A minibinder and its variants against a YlxR domain-containing protein

The target was a YlxR domain-containing protein from the Terrabacteria group, with the sequence: MQTKKKISLRKCVVSNQMYPKKELIRVVKTTNDEVLIDSTGKLNGRGAYLRPTLAIWEQAKKNRALERALHMKLSDEFYEELKKEIVEGWD

The starting minibinder had the sequence: NILRRRLEKVEKLYKTMAQPSPAKQIKIVINILKLIGSKKAIKSADYLTKKLKSMPKKGHERAVLMNEALEIADKLYQEFEKEVNQ

Every structure and binding outcome described here was predicted by computation, and none was measured.

The first round tested N67Q. Asn67, in the binder's fourth helix, lay against target residues Arg10, Lys11 and Tyr49 and formed a hydrogen bond to the backbone of Lys11. The replacement was predicted to be strongly deleterious, and the starting design remained the current lead. The variant could not be placed on the target with confidence. Glutamine keeps the amide but adds a methylene group, and since a backbone partner has little freedom to move, the extra length probably spoiled the hydrogen bond geometry.

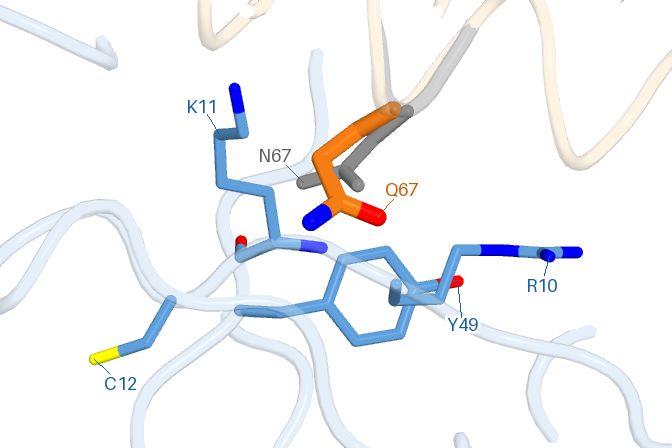
N67Q overlaid on the earlier design's pose, with the old side chain in gray, the new one in orange, and target residues Arg10, Lys11, Cys12 and Tyr49 in blue. Only one of the repeated predictions is pictured each time, with dashes for its possible hydrogen bonds; the text follows the consensus of the predictions, so the two can differ.

In the second round, L70G removed a fourth-helix side chain that rested on the target's Arg10. This was predicted to be deleterious, and leucine was retained. No reliable binding arrangement emerged. Leucine can cover the aliphatic stretch of an arginine, whereas glycine offers no such surface and also tends to destabilize helices. Either effect could have contributed.

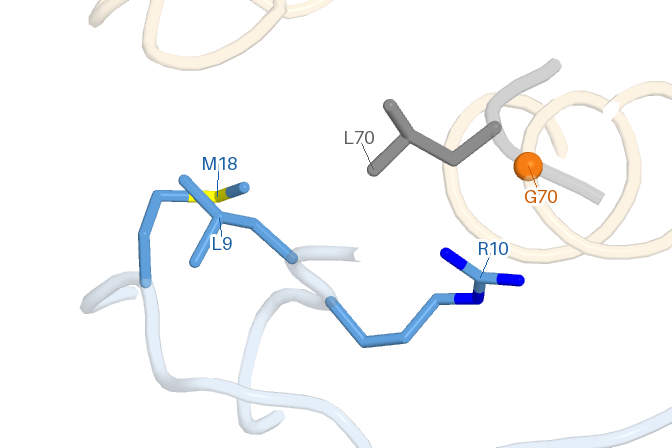
L70G with target residues Leu9, Arg10 and Met18.

The third round returned to binder Asn67, replacing the amide that lay among the target's Arg10, Lys11 and Tyr49 with a carboxylate through N67E. The prediction was strongly deleterious, and the variant was set aside. Its position on the target was uncertain. Although an acid might seem suited to such basic neighbours, glutamate is longer than asparagine and its charged side chain cannot donate a hydrogen bond. Local fit apparently mattered more than complementary charge.

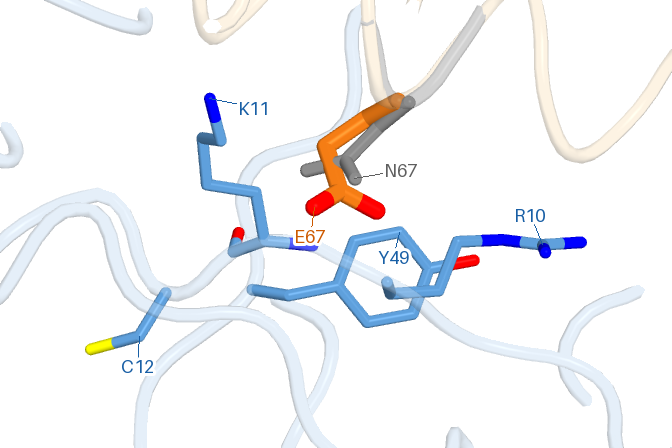
N67E superimposed on the earlier pose, beside target residues Arg10, Lys11, Cys12 and Tyr49.

Round four introduced M66L at the adjacent position, where the binder's methionine touched Met18 of the target. Predicted to be beneficial, the replacement became part of the current lead. Leu66 kept the contact with Met18 and also reached the target's Lys11, while binder Ala63 lost its contact with target Val13. Leucine is similarly hydrophobic but branched and less flexible, so it may have filled this space at a smaller cost in conformational freedom.

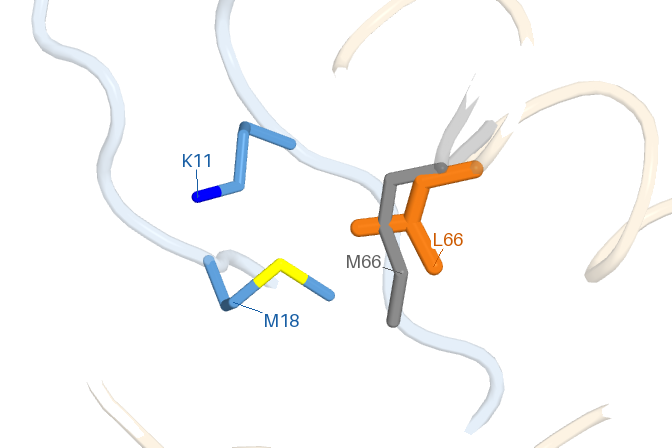
M66L with target residues Lys11 and Met18.

In round five, K58D reversed the charge of a binder loop residue that had no persistent contact with the target. The change was predicted to be beneficial and was carried forward with M66L. Asp58 had no persistent contact either, but its neighbours gained some: binder His60 now lay against target Ala65 and hydrogen bonded to Arg68, and binder Glu61 met target His71. The benefit therefore seemed indirect, perhaps arising from less repulsion by a basic target or from a change in how the loop presented the fourth helix.

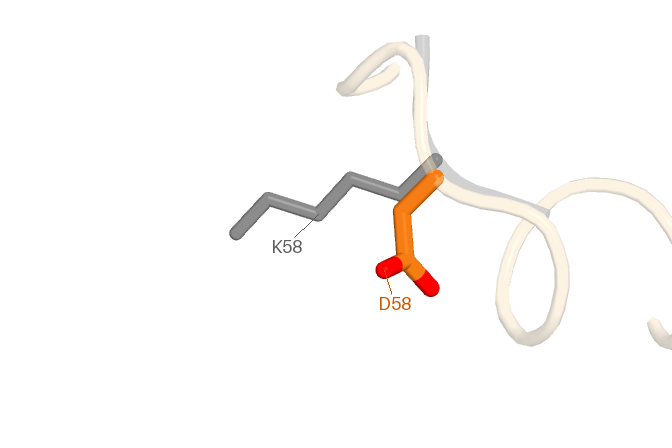
K58D in the binder, with no target residue near enough to be drawn.

Round six examined H60A, near the start of the fourth helix. In the current lead, His60 touched the target's Ala65, Arg68 and Ala69, with a hydrogen bond to Arg68. A strongly deleterious effect was predicted, so the lead was unchanged. The modelling gave no dependable complex. A methyl group was probably too small to reach across to the target helix that the histidine ring had covered.

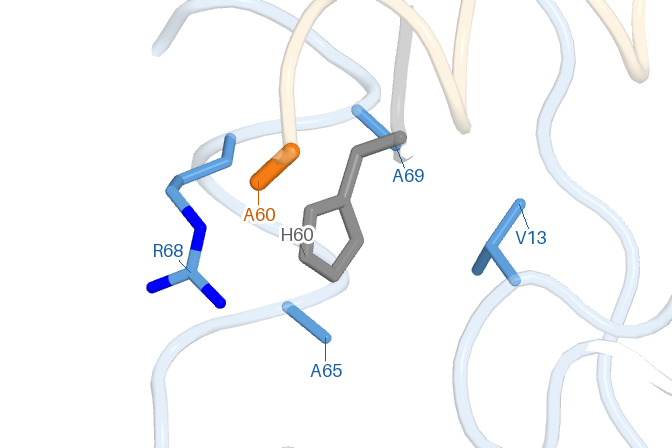
H60A overlaid on the earlier pose, with target residues Val13, Ala65, Arg68 and Ala69.

The seventh round, N67Y, put an aromatic ring in place of the binder asparagine that bonded to the backbone of target Lys11 and touched Arg10 and Tyr49. It was predicted to be strongly deleterious and was not kept. The variant had no well-defined placement, and the ring was likely too bulky for the site. Glutamine, glutamate and tyrosine differ in chemistry but are all larger than asparagine, which suggested that this position needed a short polar side chain.

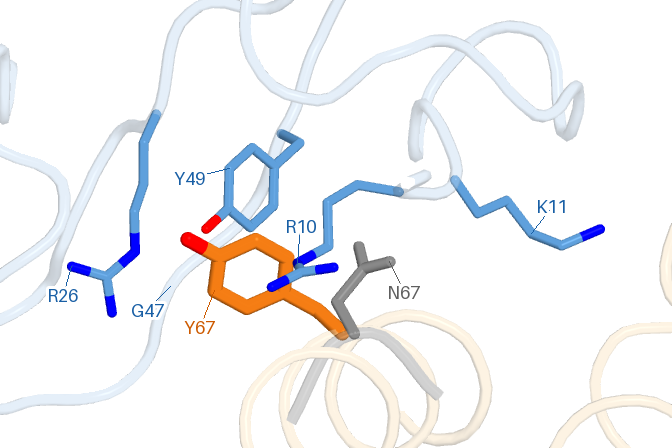
N67Y laid onto the earlier pose, among target residues Arg10, Lys11, Arg26, Gly47 and Tyr49.

Round eight tested H60I, exchanging the binder histidine that contacted target Ala65, Arg68 and Ala69 for a branched aliphatic residue. The replacement was predicted to be beneficial and joined the current lead. Ile60 touched the same target residues without the hydrogen bond to Arg68. Taken with the alanine result, this implied that the position depended on sufficient bulk more than on polar bonding. The target's alanine methyl groups and arginine stem form a largely nonpolar patch, which isoleucine plausibly matched better.

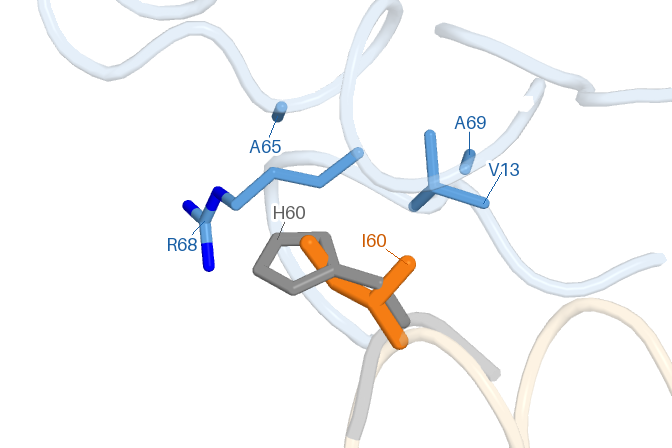
H60I with target residues Val13, Ala65, Arg68 and Ala69.

One helical turn along, binder Val64 sat against the target's Arg46 and Ala69, and round nine changed it by V64D. The outcome was predicted to be strongly deleterious, and valine stayed. Asp64 formed a salt bridge with Arg46 but no longer touched Ala69. Further salt bridges appeared, from binder Asp58 to target Arg68 and from binder Glu71 to target Arg10 and Lys21. These ion pairs evidently did not compensate, possibly because nonpolar packing was lost and a carboxylate had to shed water to enter the interface.

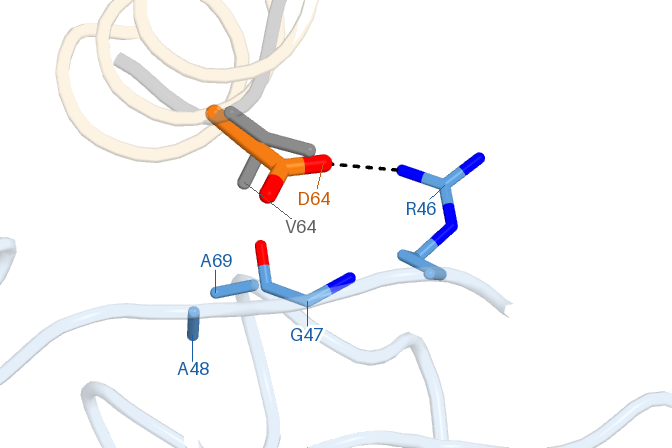
V64D with target residues Arg46, Gly47, Ala48 and Ala69.

The tenth round concerned E71L. Glu71, on the binder's fourth helix, made a salt bridge with target Arg26 and a hydrogen bond to target Tyr49. Leucine was predicted to be strongly deleterious here and was not adopted. No trustworthy docked structure was obtained. A hydrocarbon side chain can make neither interaction, so it presumably left the guanidinium and hydroxyl groups without their partner.

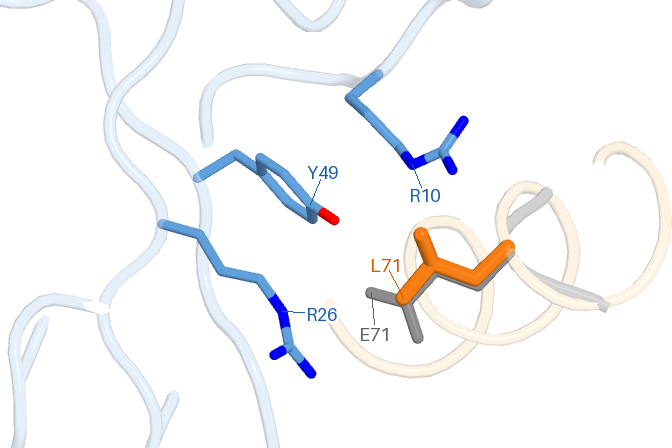
E71L superimposed on the earlier pose, with target residues Arg10, Arg26 and Tyr49.

In round eleven, V64Y placed a large aromatic residue where the binder's valine had met target Arg46 and Ala69. The current lead stood, as the replacement was predicted to be strongly deleterious. Tyr64 still lay against Arg46, but the Ala69 contact disappeared and the binder shifted on the target. The movement suggested that the ring could not fit in the space that valine had occupied.

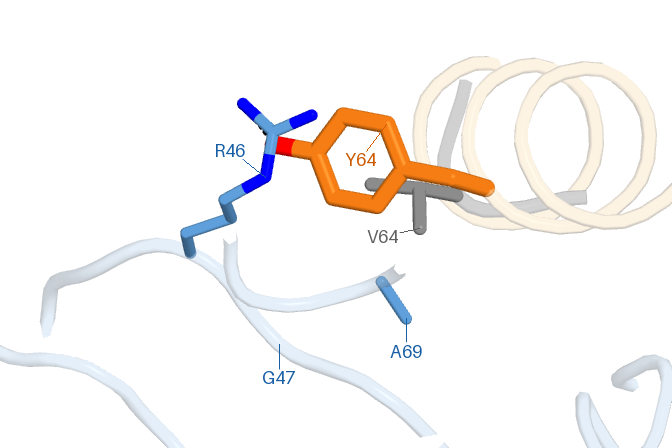
V64Y with target residues Arg46, Gly47 and Ala69.

Round twelve tried V64N, offering a small, uncharged polar side chain in place of the same valine contacts with target Arg46 and Ala69. This too was predicted to be strongly deleterious and was discarded. Asn64 hydrogen bonded to the backbone of Ala69 but did not reproduce the valine's packing. Aspartate, tyrosine and asparagine had each lost the nonpolar contact with Ala69, pointing to a need for a compact hydrophobic residue.

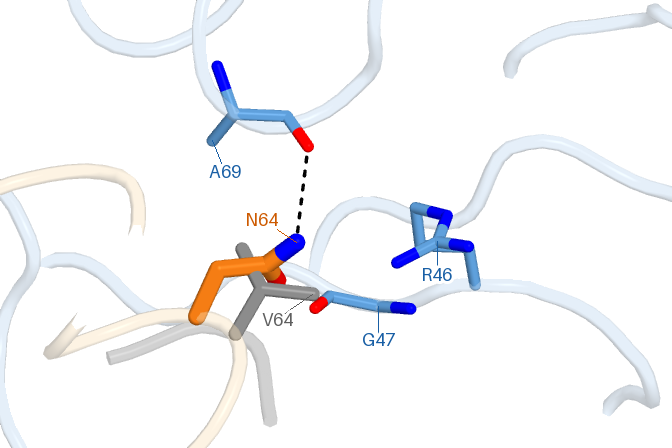
V64N beside target residues Arg46, Gly47 and Ala69.

In round thirteen, A63S added a hydroxyl group to a fourth-helix alanine that touched the target's Lys11. The predicted effect was strongly deleterious, and alanine was kept. The complex could not be modelled with confidence, leaving the cause uncertain. At a closely packed site, a hydroxyl may lose its water without finding a new partner, and serine also favors helices less than alanine does.

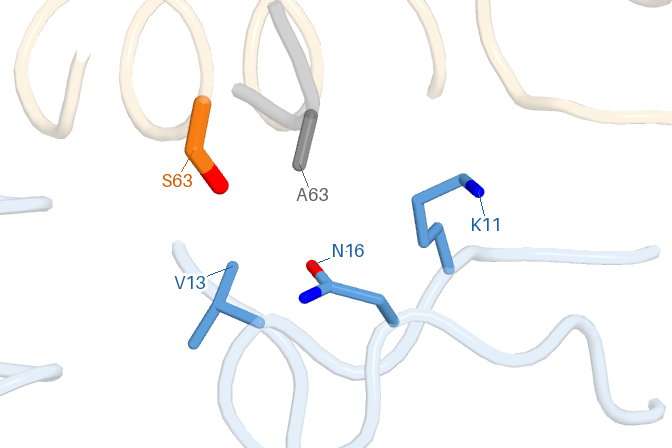
A63S overlaid on the earlier pose, with target residues Lys11, Val13 and Asn16.

Round fourteen made the replacement Q78D, farther along the fourth helix, where glutamine had no lasting contact with the target. It was predicted to be beneficial and was added to the current lead. Asp78 only grazed target Lys6. Elsewhere, binder Asp58 gained a salt bridge with target Arg68, and binder Gln25 lost its hydrogen bond to target Lys11. These contacts did not clearly explain the result, although extra negative charge near the target's lysine-rich N-terminal segment may have helped.

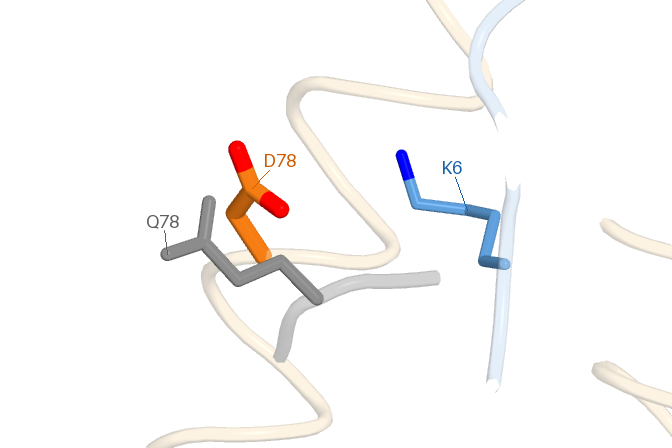
Q78D with target residue Lys6.

With E61D, round fifteen shortened a fourth-helix glutamate that formed a salt bridge with target Arg46 and both hydrogen bonded to and lay against target His71. The replacement was predicted to be deleterious and was not carried forward. Asp61 preserved the salt bridge and hydrogen bond but lost the packing against His71. The bridge from binder Asp58 to target Arg68 also disappeared, while binder Gln25 regained its hydrogen bond to target Lys11 and touched Met18. Glutamate's extra methylene probably supplied useful surface and reach.

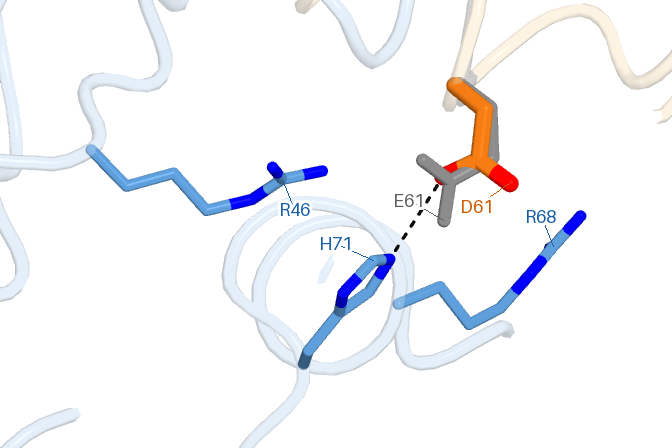
E61D with target residues Arg46, Arg68 and His71.

Round sixteen moved to the binder's first helix with Y14E, at a tyrosine that rested against target Lys6. The change was predicted to be strongly deleterious, and tyrosine remained. No convincing binding mode was found. Glutamate could in principle pair with lysine, but it lacks the broad ring face along which a lysine side chain can lie. The ring may also have supported the binder's own fold.

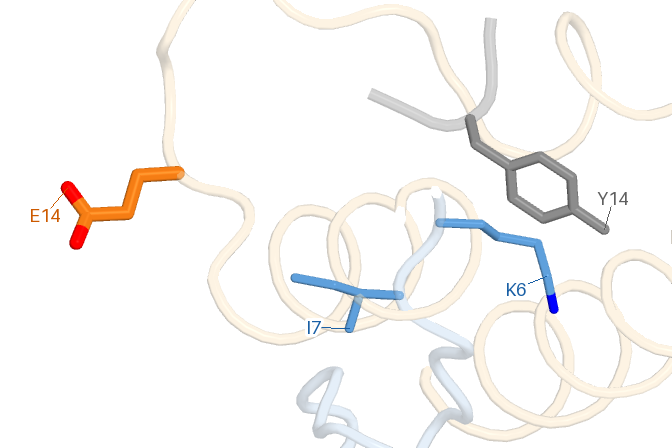
Y14E laid onto the earlier pose, with target residues Lys6 and Ile7.

The best design overall was the lead from round fourteen, K58D+H60I+M66L+Q78D. Together these replacements were predicted to be strongly beneficial relative to the start, and the interface was modelled with confidence. Its sequence was: NILRRRLEKVEKLYKTMAQPSPAKQIKIVINILKLIGSKKAIKSADYLTKKLKSMPKDGIERAVLLNEALEIADKLYDEFEKEVNQ

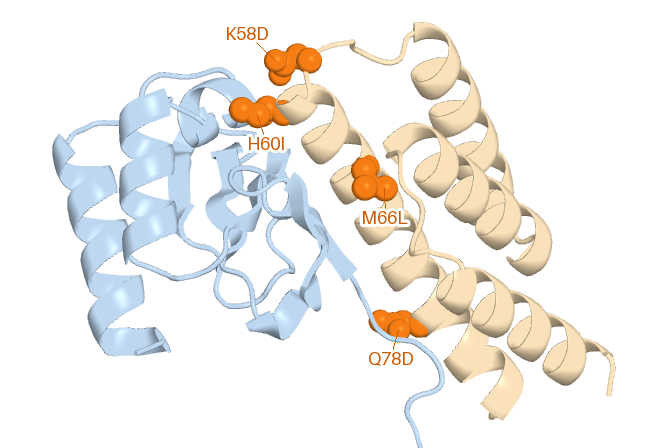
The whole final complex, with the target in pale blue, the binder in pale orange and the side chains of K58D+H60I+M66L+Q78D as orange spheres.

The predictions favored a binder that met this basic target mainly through one helix, combining closely fitted side chains with well-placed acids. At its centre, they favored asparagine at binder position 67 for the backbone of target Lys11, alanine at 63 against the same lysine, and valine at 64 against target Arg46 and Ala69. Around these, they preferred medium-sized aliphatic residues: binder Ile60 on the target helix bearing Ala65, Arg68 and Ala69, Leu66 on target Lys11 and Met18, and Leu70 on target Arg10. The ring of binder Tyr14 was preferred to an acid beside target Lys6.

Among the binder's acids, the predictions favored Glu71 for target Arg26 and Tyr49, the full length of Glu61 for target Arg46 and His71, and aspartates at the peripheral positions 58 and 78. Binder Asp74 engaged target Lys6, Ser8 and Arg10, and binder Tyr77 touched Lys6, but neither was varied. The predictions disfavored larger residues at binder position 67, polar or bulky ones at 64, a hydroxyl at 63, truncation at 60, 61 or 70, and loss of the acid at 71. Added negative charge was predicted to help at the edges of the interface, but to harm where it displaced a closely fitted residue at 14, 64 or 67.